The target was a DNA-binding protein from Pseudomonadota.

Target sequence: MQPPVEFSRPVDLRALPRQQVDLVANKTERAALARRFFIVSIDALKATATVEETDRGVEVRGTITAILVQSCAISAEDFPVRIASDYRLRFVPEDEYEAAMQAAGDEVELAADDLDTIAYSGSTLDLGEAIAQTLALEIDPFAEGPGADAARAEYGLSTPEDSGPFAALKSLQTKKS

Starting minibinder sequence: SAKELEIYRRYFKKNKNVLKAIKKRLGLSDSQFKEIVIEPFELAERLGVNSANSLLKLFLKVAKHKGIIPR

Predicted structure:
């Protein structure tokens, strides 16, 4: 069984960092995240986080830089992917999040600014898990490598929409058992 | 774990309102929505994401991949 959290960087709500935090995943953390995300490897993962307490929750903004290896959905060949993005998110207590969703009823409104929300419980925020969830959403689950068109022609495969997400790697991982 | 799967299933059931909001925001017809609705939840469960915005982003990825909305 995997540890409960692959990439954990807890922060105490009573002692929020006042300076930018640099987060770097080690080899073990990157391997565990690669398994979680159905990709071949994470060769590098770095992030910055600036934490600000607001009247609506704890906001975090920064950058994520990662070097991944994914399997081509068509050819099954590995290829590198570089991710570099800005992010912004808000930590909200889980009970408040659930109450807001319940109070909205059938008319849940997604925020105009599309600020992502991470629910938390207790008195700590996990910046590492927040980064992991943000990175997960930056990964293209339908990624094709440079040999995809040639492989498609050789094997008589149709367009990419005929394959599911993470298809090449998913097949390899299920055969392991 | 079984507990983690149970939590995800409970969240899935509680996402009815979020699903209506996503369908509306993306401008999907009933048939388009039904065509793609399962795959974003499979992605969310695997990737370990659990917010309304993360679910919206997964719906966007699937809808774009299937050509239902423009890339």
């Amino acid at each position: 069984m995997q540890p409960p959290v692959e990439f954990s960087r807890p922060v105490d709500l009573r002692a929020l960092p006042r300076q930018q935090v640099d987060l770097v995943a080690n080899k073990t953390e990157r391997a565990a995240l690669a398994r979680r995300f159905f990709i071949v490897s994470i060769d590098a993962l770095k992030a910055t986080a600036t934490v600000e307490e607001t009247d609506r929750g704890v906001e975090v903004r920064g950058t994520i830089t990662a070097i991944l290896v994914q399997s081509c959905a068509i050819s099954a060949e590995d290829f590198p992917v570089r991710i570099a993005s800005d992010y912004r998110l808000r930590f909200v207590p889980e009970d408040e999040y659930e109450a807001a969703m319940q109070a909205a009823g059938d008319e849940v409104e997604l925020a105009a600014d599309d600020l992502d929300t991470i629910a938390y419980s207790g008195s700590t925020l996990d910046l590492g898990e927040a980064i992991a969830q943000t990175l997960a959403l930056e990964i293209d689950p339908f990624a094709e490598g440079p040999g995809a068109d040639a492989a498609r022609a050789e094997y008589g495969l149709s367009t990419p929409e005929d394959s599911g997400p993470f298809a090449a790697l998913k097949s390899l991982q299920t055969k392991k058992s | 774990s079984a507990k983690e799967l149970e939590i995800y299933r409970r969240y899935f059931k509680k996402n009815k309102n979020v699903l209506k909001a996503i369908k509306k925001r993306l401008g999907l017809s009933d048939s388009q929505f039904k065509e793609i609705v399962i795959e974003p939840f499979e992605l969310a469960e695997r990737l370990g994401v659990n917010s309304a915005n993360s679910l919206l982003k997964l719906f966007l990825k699937v809808a774009k991949h299937k050509g239902i909305i423009p890339r």

Every structure and every mutation's effect was inferred from a computational model, and none was measured.

The first mutant combined V18->I in binder helix 1 with V62->L in helix 3. V18 had grazed target M101 and V108, and V62 had rested on target F142. The calculation disfavored the pair. I18 packed on M101, L62 shifted to target F166, and binder G48 lost its backbone hydrogen bond to target R36. The larger side chains may have displaced the binder.

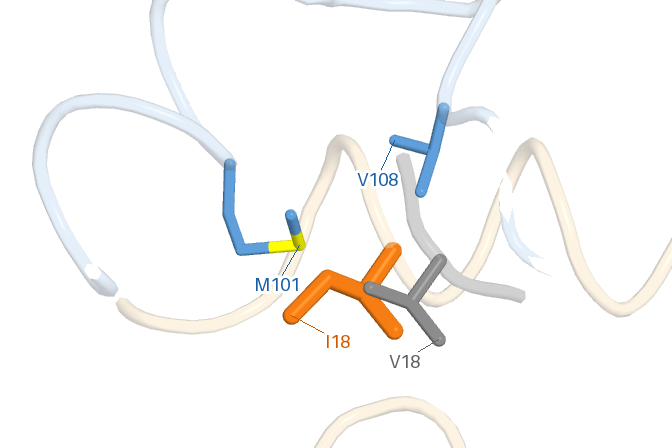
V18->I near target M101 and V108, with the old side chain gray, the new one orange and target residues blue. Throughout, dashed lines are the polar contacts of just the one model drawn; a bond that most other predictions lack is treated as absent in the text.

K57->R changed a helix 3 lysine that lay against target L137. The prediction stayed about level. Arginine added packing on target A112, a salt bridge to target D116 and a hydrogen bond to the L137 backbone. These contacts brought no evident benefit, and K57 stayed.

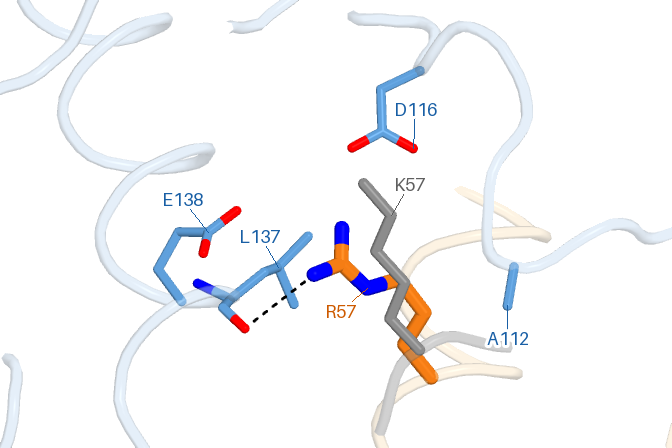
K57->R with target A112, D116, L137 and E138.

R25->Y in helix 1 came with S51->Y in the loop before helix 3. R25 had brushed target L110 and A111, and S51 had lightly touched target Y97, D116 and T117. This mutant underperformed badly in silico. The model could not place the binder reliably, so any clash from the bulky rings remained conjecture.

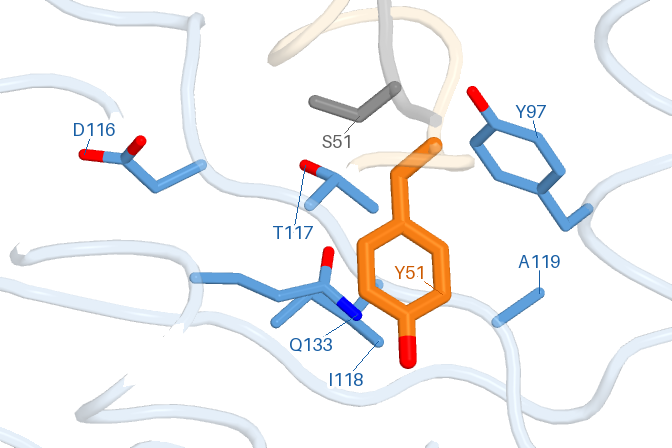
S51->Y with target Y97, D116, T117, I118, A119 and Q133.

E42->M replaced a helix 2 glutamate with no stable target contact. It gave a predicted gain and became the best design so far. Methionine made no stable contact either, leaving the gain unexplained, although removing a negative charge may have suited this acidic target.

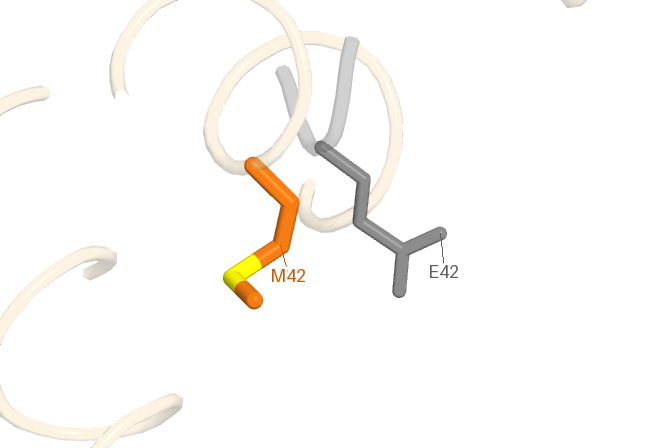
E42->M, with no target residue close enough to be drawn.

N17->T and A21->V were both in helix 1. N17 had hydrogen-bonded to the backbone of target M101 and Q102 and packed on target G105, while A21 had touched target V108 and L110. The result was a predicted loss. T17 kept only the G105 contact, and V21 lay on target D106 and L110. Threonine was perhaps too short for the hydrogen bonds, though valine could also have contributed.

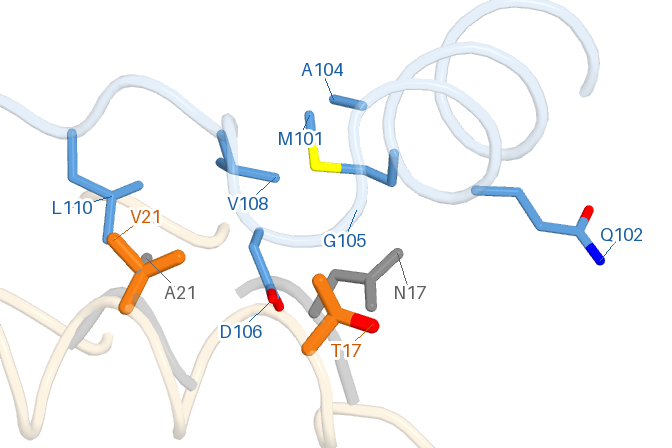
N17->T and A21->V with target M101, Q102, G105, D106, V108 and L110.

The next mutant carried R25->Y, K61->L and V62->L. R25 and K61 had hydrogen-bonded to the backbone of target L110 and L137, respectively. K61 had also packed on target P141, and V62 had grazed target F142. The calculation strongly disfavored this set. Y25 packed on L110 and L61 on P141 and F142, but both hydrogen bonds vanished. L62 had no stable partner, and binder L43 left P141. Greasy contacts apparently could not replace the polar ones.

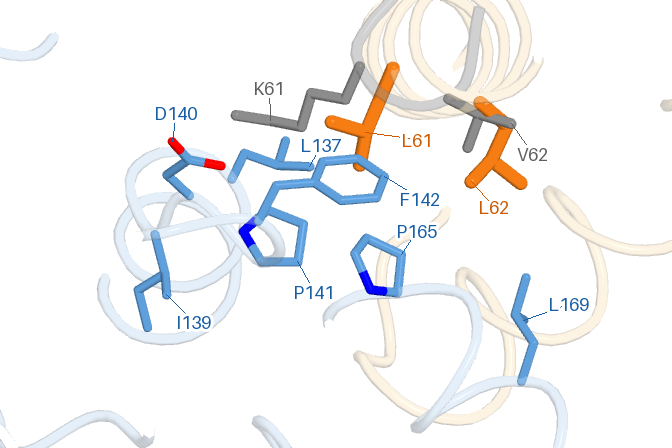
K61->L and V62->L with target L137, I139, D140, P141, F142 and P165.

S51->T altered the loop serine that had skimmed target Y97 and T117. It underperformed the best design so far in silico. Threonine hydrogen-bonded to target D116 and packed on T117, but binder N17 lost its bond to the target M101 backbone. Even an added methyl group may have nudged the binder out of position.

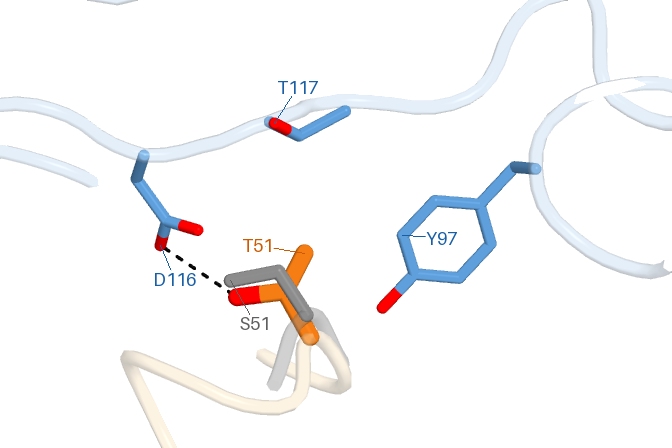
S51->T with target Y97, D116 and T117.

L5->E, R46->Q and R71->N came together. Only R46, in helix 2, had a steady contact, against target F38. The calculation favored the mutant, and all three mutations were carried forward. Q46 still packed on F38, while E5 and N71 had no stable contacts. Binder K57 gained a hydrogen bond to the target A112 backbone and packing on target L137. Later models showed Q46 bonding to the backbone of target R35 and R36, a possible benefit, though no mutation was tested alone.

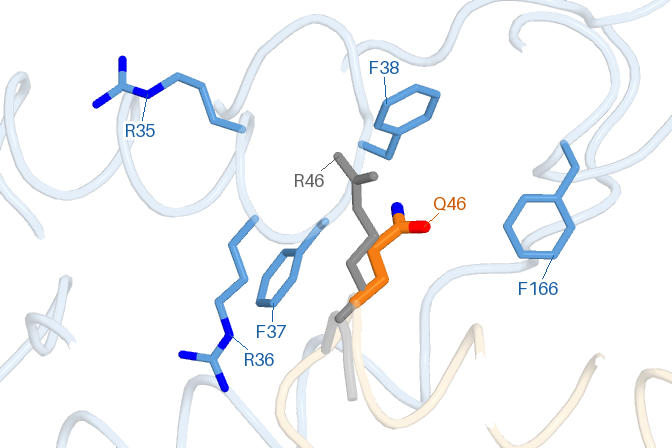
R46->Q with target R35, R36, F37, F38 and F166.

E39->Q in helix 2 accompanied G48->K in the following loop. E39 had lacked a steady partner, whereas the G48 backbone had hydrogen-bonded to target R36 and Q133. The pair outperformed in silico and joined the best design so far. K48 preserved those bonds, packed on R36 and formed a salt bridge with target E6, while Q39 had no stable contact. The salt bridge was a plausible cause, but losing the E39 charge could also have helped.

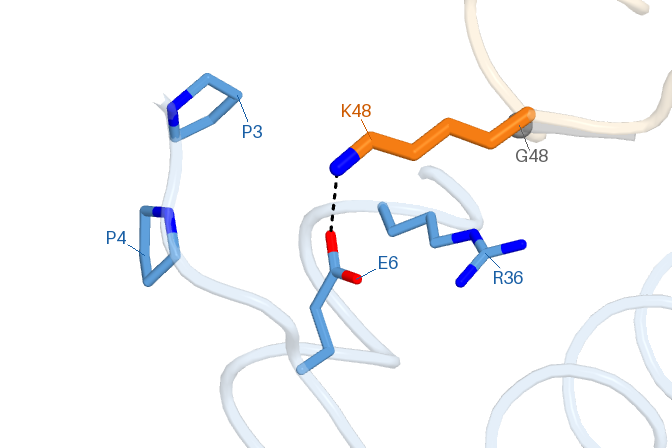
G48->K with target P3, P4, E6 and R36.

Next came N17->H, S51->E and A52->F. N17 had bonded to the backbone of target M101 and Q102, S51 to target D116, and the A52 backbone, in helix 3, to target Y97. A large predicted loss followed. H17 merely packed on target G105, E51 turned to target Y97 and T117, and F52 kept its bond while reaching target V108 and L110. Binder K48 lost its backbone bond to target R36. Lost hydrogen bonds, crowding and an acid near D116 were all possible causes.

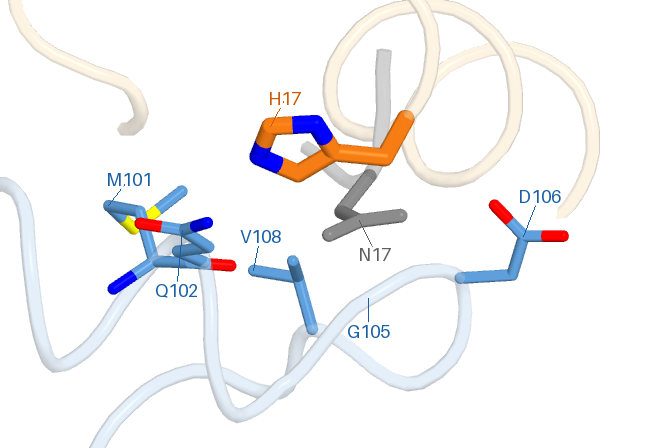
N17->H with target M101, Q102, G105, D106 and V108.

K48->D was combined with A52->P and H65->E. K48 had engaged target E6, R36 and Q133, A52 had bonded to target Y97, and H65 in helix 3 had rested on target F142. The mutant was heavily disfavored by the calculation. D48 lost the salt bridge and the Q133 bond and sat near the like charge of target E129. P52 only packed on Y97, consistent with proline lacking a backbone NH, while E65 stayed on F142. Repulsion and missing bonds probably both mattered.

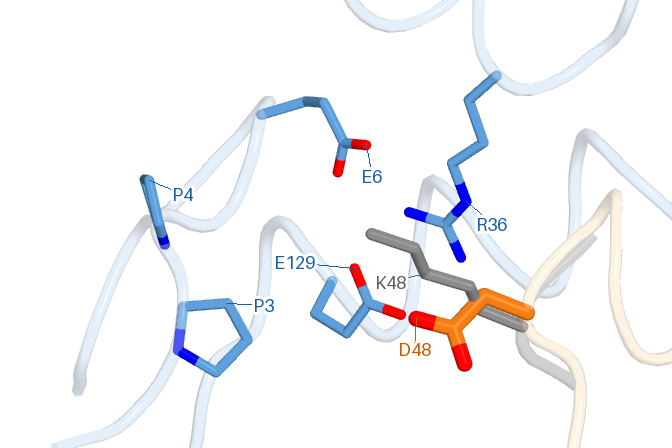
K48->D with target P3, P4, E6, R36 and E129.

V18->I was paired with L58->G. V18 had packed on target M101, and L58 in helix 3 on target L137. In silico, the pair underperformed by a wide margin. I18 still touched M101, but G58 had no stable contact, and binder Q46 lost its bond to the target R36 backbone. Glycine likely removed hydrophobic cover from L137 and loosened the helix, though its effect was not isolated.

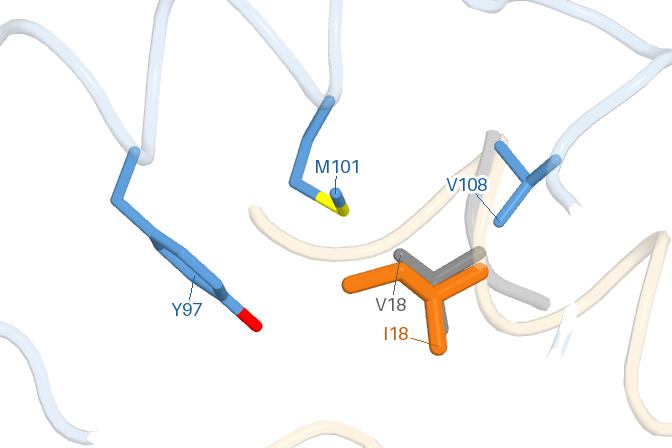
V18->I with target Y97, M101 and V108.

I22->M changed a helix 1 residue that had packed on target L110. The calculation disfavored it. Methionine made no steady contact, and binder S51, N53 and L56 lost their contacts with target D116, A111 and A112, respectively, although N53 and K57 picked up D116. The branched isoleucine probably held this stretch of target loop better than a flexible chain did.

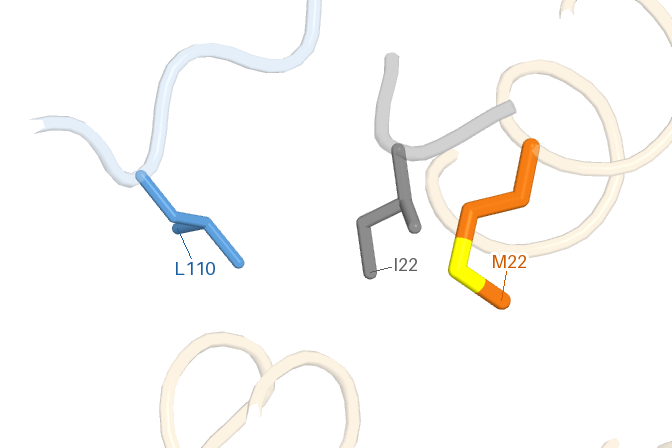
I22->M with target L110.

V18->M lengthened the helix 1 side chain that had rested on target M101. This produced a predicted loss. M18 only brushed target Y97 and M101, binder L56 and K57 came off target A112, and binder S51 lost its bond to target D116. Together with the isoleucine mutants, this suggested little room for anything larger than valine.

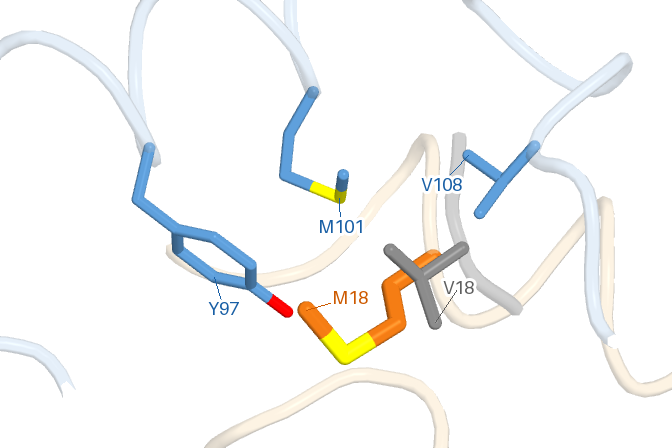
V18->M with target Y97, M101 and V108.

I22->F came with K48->Y. I22 had packed on target L110, and K48 had salt-bridged to target E6 and bonded through its backbone to target R36 and Q133. The predicted loss was large. F22 remained on L110, and Y48 packed on target P4 and R36 but lost the salt bridge and the R36 bond. Binder N53, L56 and K57 lost their contacts with target A111 and A112. The missing charge and the bulk at position 22 could each have contributed.

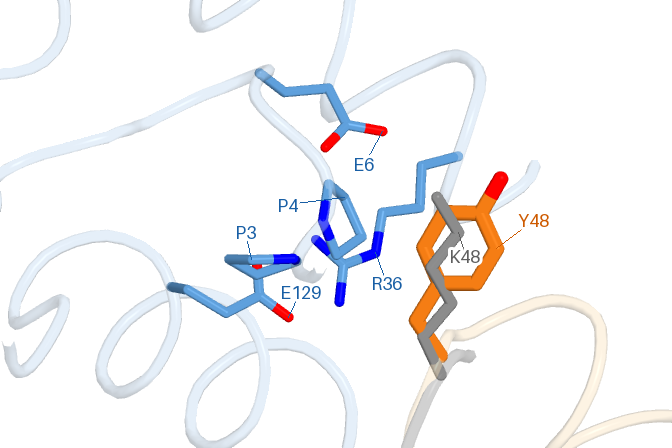
K48->Y with target P3, P4, E6, R36 and E129.

Q46->M was combined with A52->I. Q46 had hydrogen-bonded to the backbone of target R35 and R36, and the A52 backbone to target Y97. The mutant severely underperformed in silico. M46 packed on target F38 and I52 on target Y97 and M101, without those bonds. Binder L47 and V49 also left target A136 and L137. Trading hydrogen bonds for bulk seemed to unseat the binder.

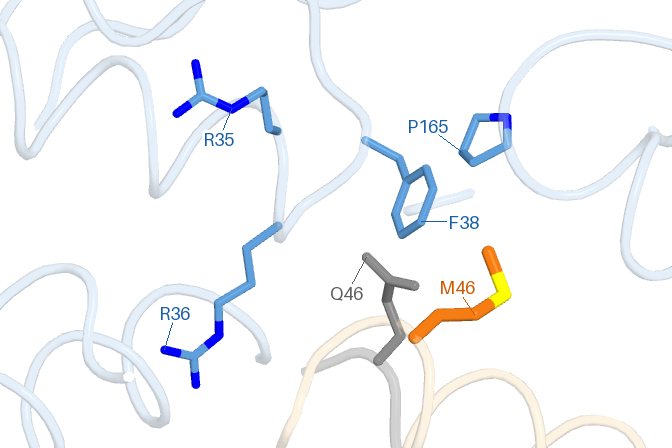
Q46->M with target R35, R36, F38 and P165.

The best design overall carried L5->E, E39->Q, E42->M, R46->Q, G48->K and R71->N. It far outperformed the start in silico, with a confidently predicted interface.

Final sequence: SAKEEEIYRRYFKKNKNVLKAIKKRLGLSDSQFKEIVIQPFMLAEQLKVNSANSLLKLFLKVAKHKGIIPN

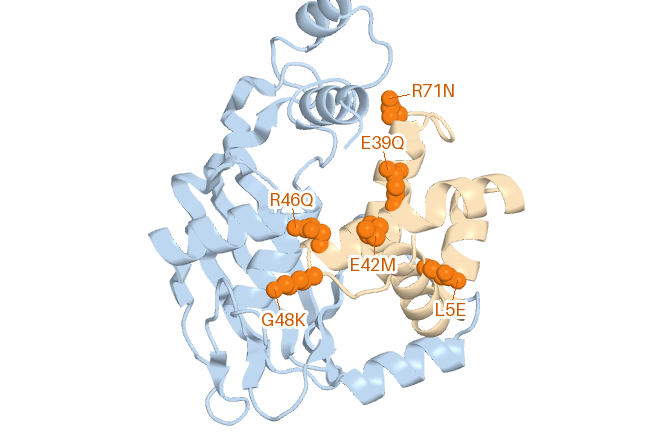
The final complex, with the target pale blue, the binder pale orange and side chains that differ from the start as orange spheres.

The predictions favored a binder combining compact hydrophobic packing with hydrogen bonds to the target's backbone. Binder V49, S54, K57 and L58 covered target L137, and binder L47 lay on target F37 and A136. Binder V18 met target M101, while A21, I22 and L56 gathered around target L110. Binder L43, K61, V62 and H65 covered target P141 and F142. Around this packing, the favored design used the amides of N17 and Q46 and the long basic side chains of R25, K57 and K61 to reach the target's backbone. It also placed lysine at 48 beside target E6, with small residues at 51 and 52 near target D116 and Y97.

The calculation disfavored threonine at binder position 51 and methionine at 18 or 22. On the less certain evidence of combined mutations, it also argued against bulk or proline at 52, an acid or aromatic at 48, glycine at 58, and replacing backbone-bonding side chains with hydrophobic ones. Added contacts alone did not ensure a predicted gain, especially when existing ones were lost elsewhere.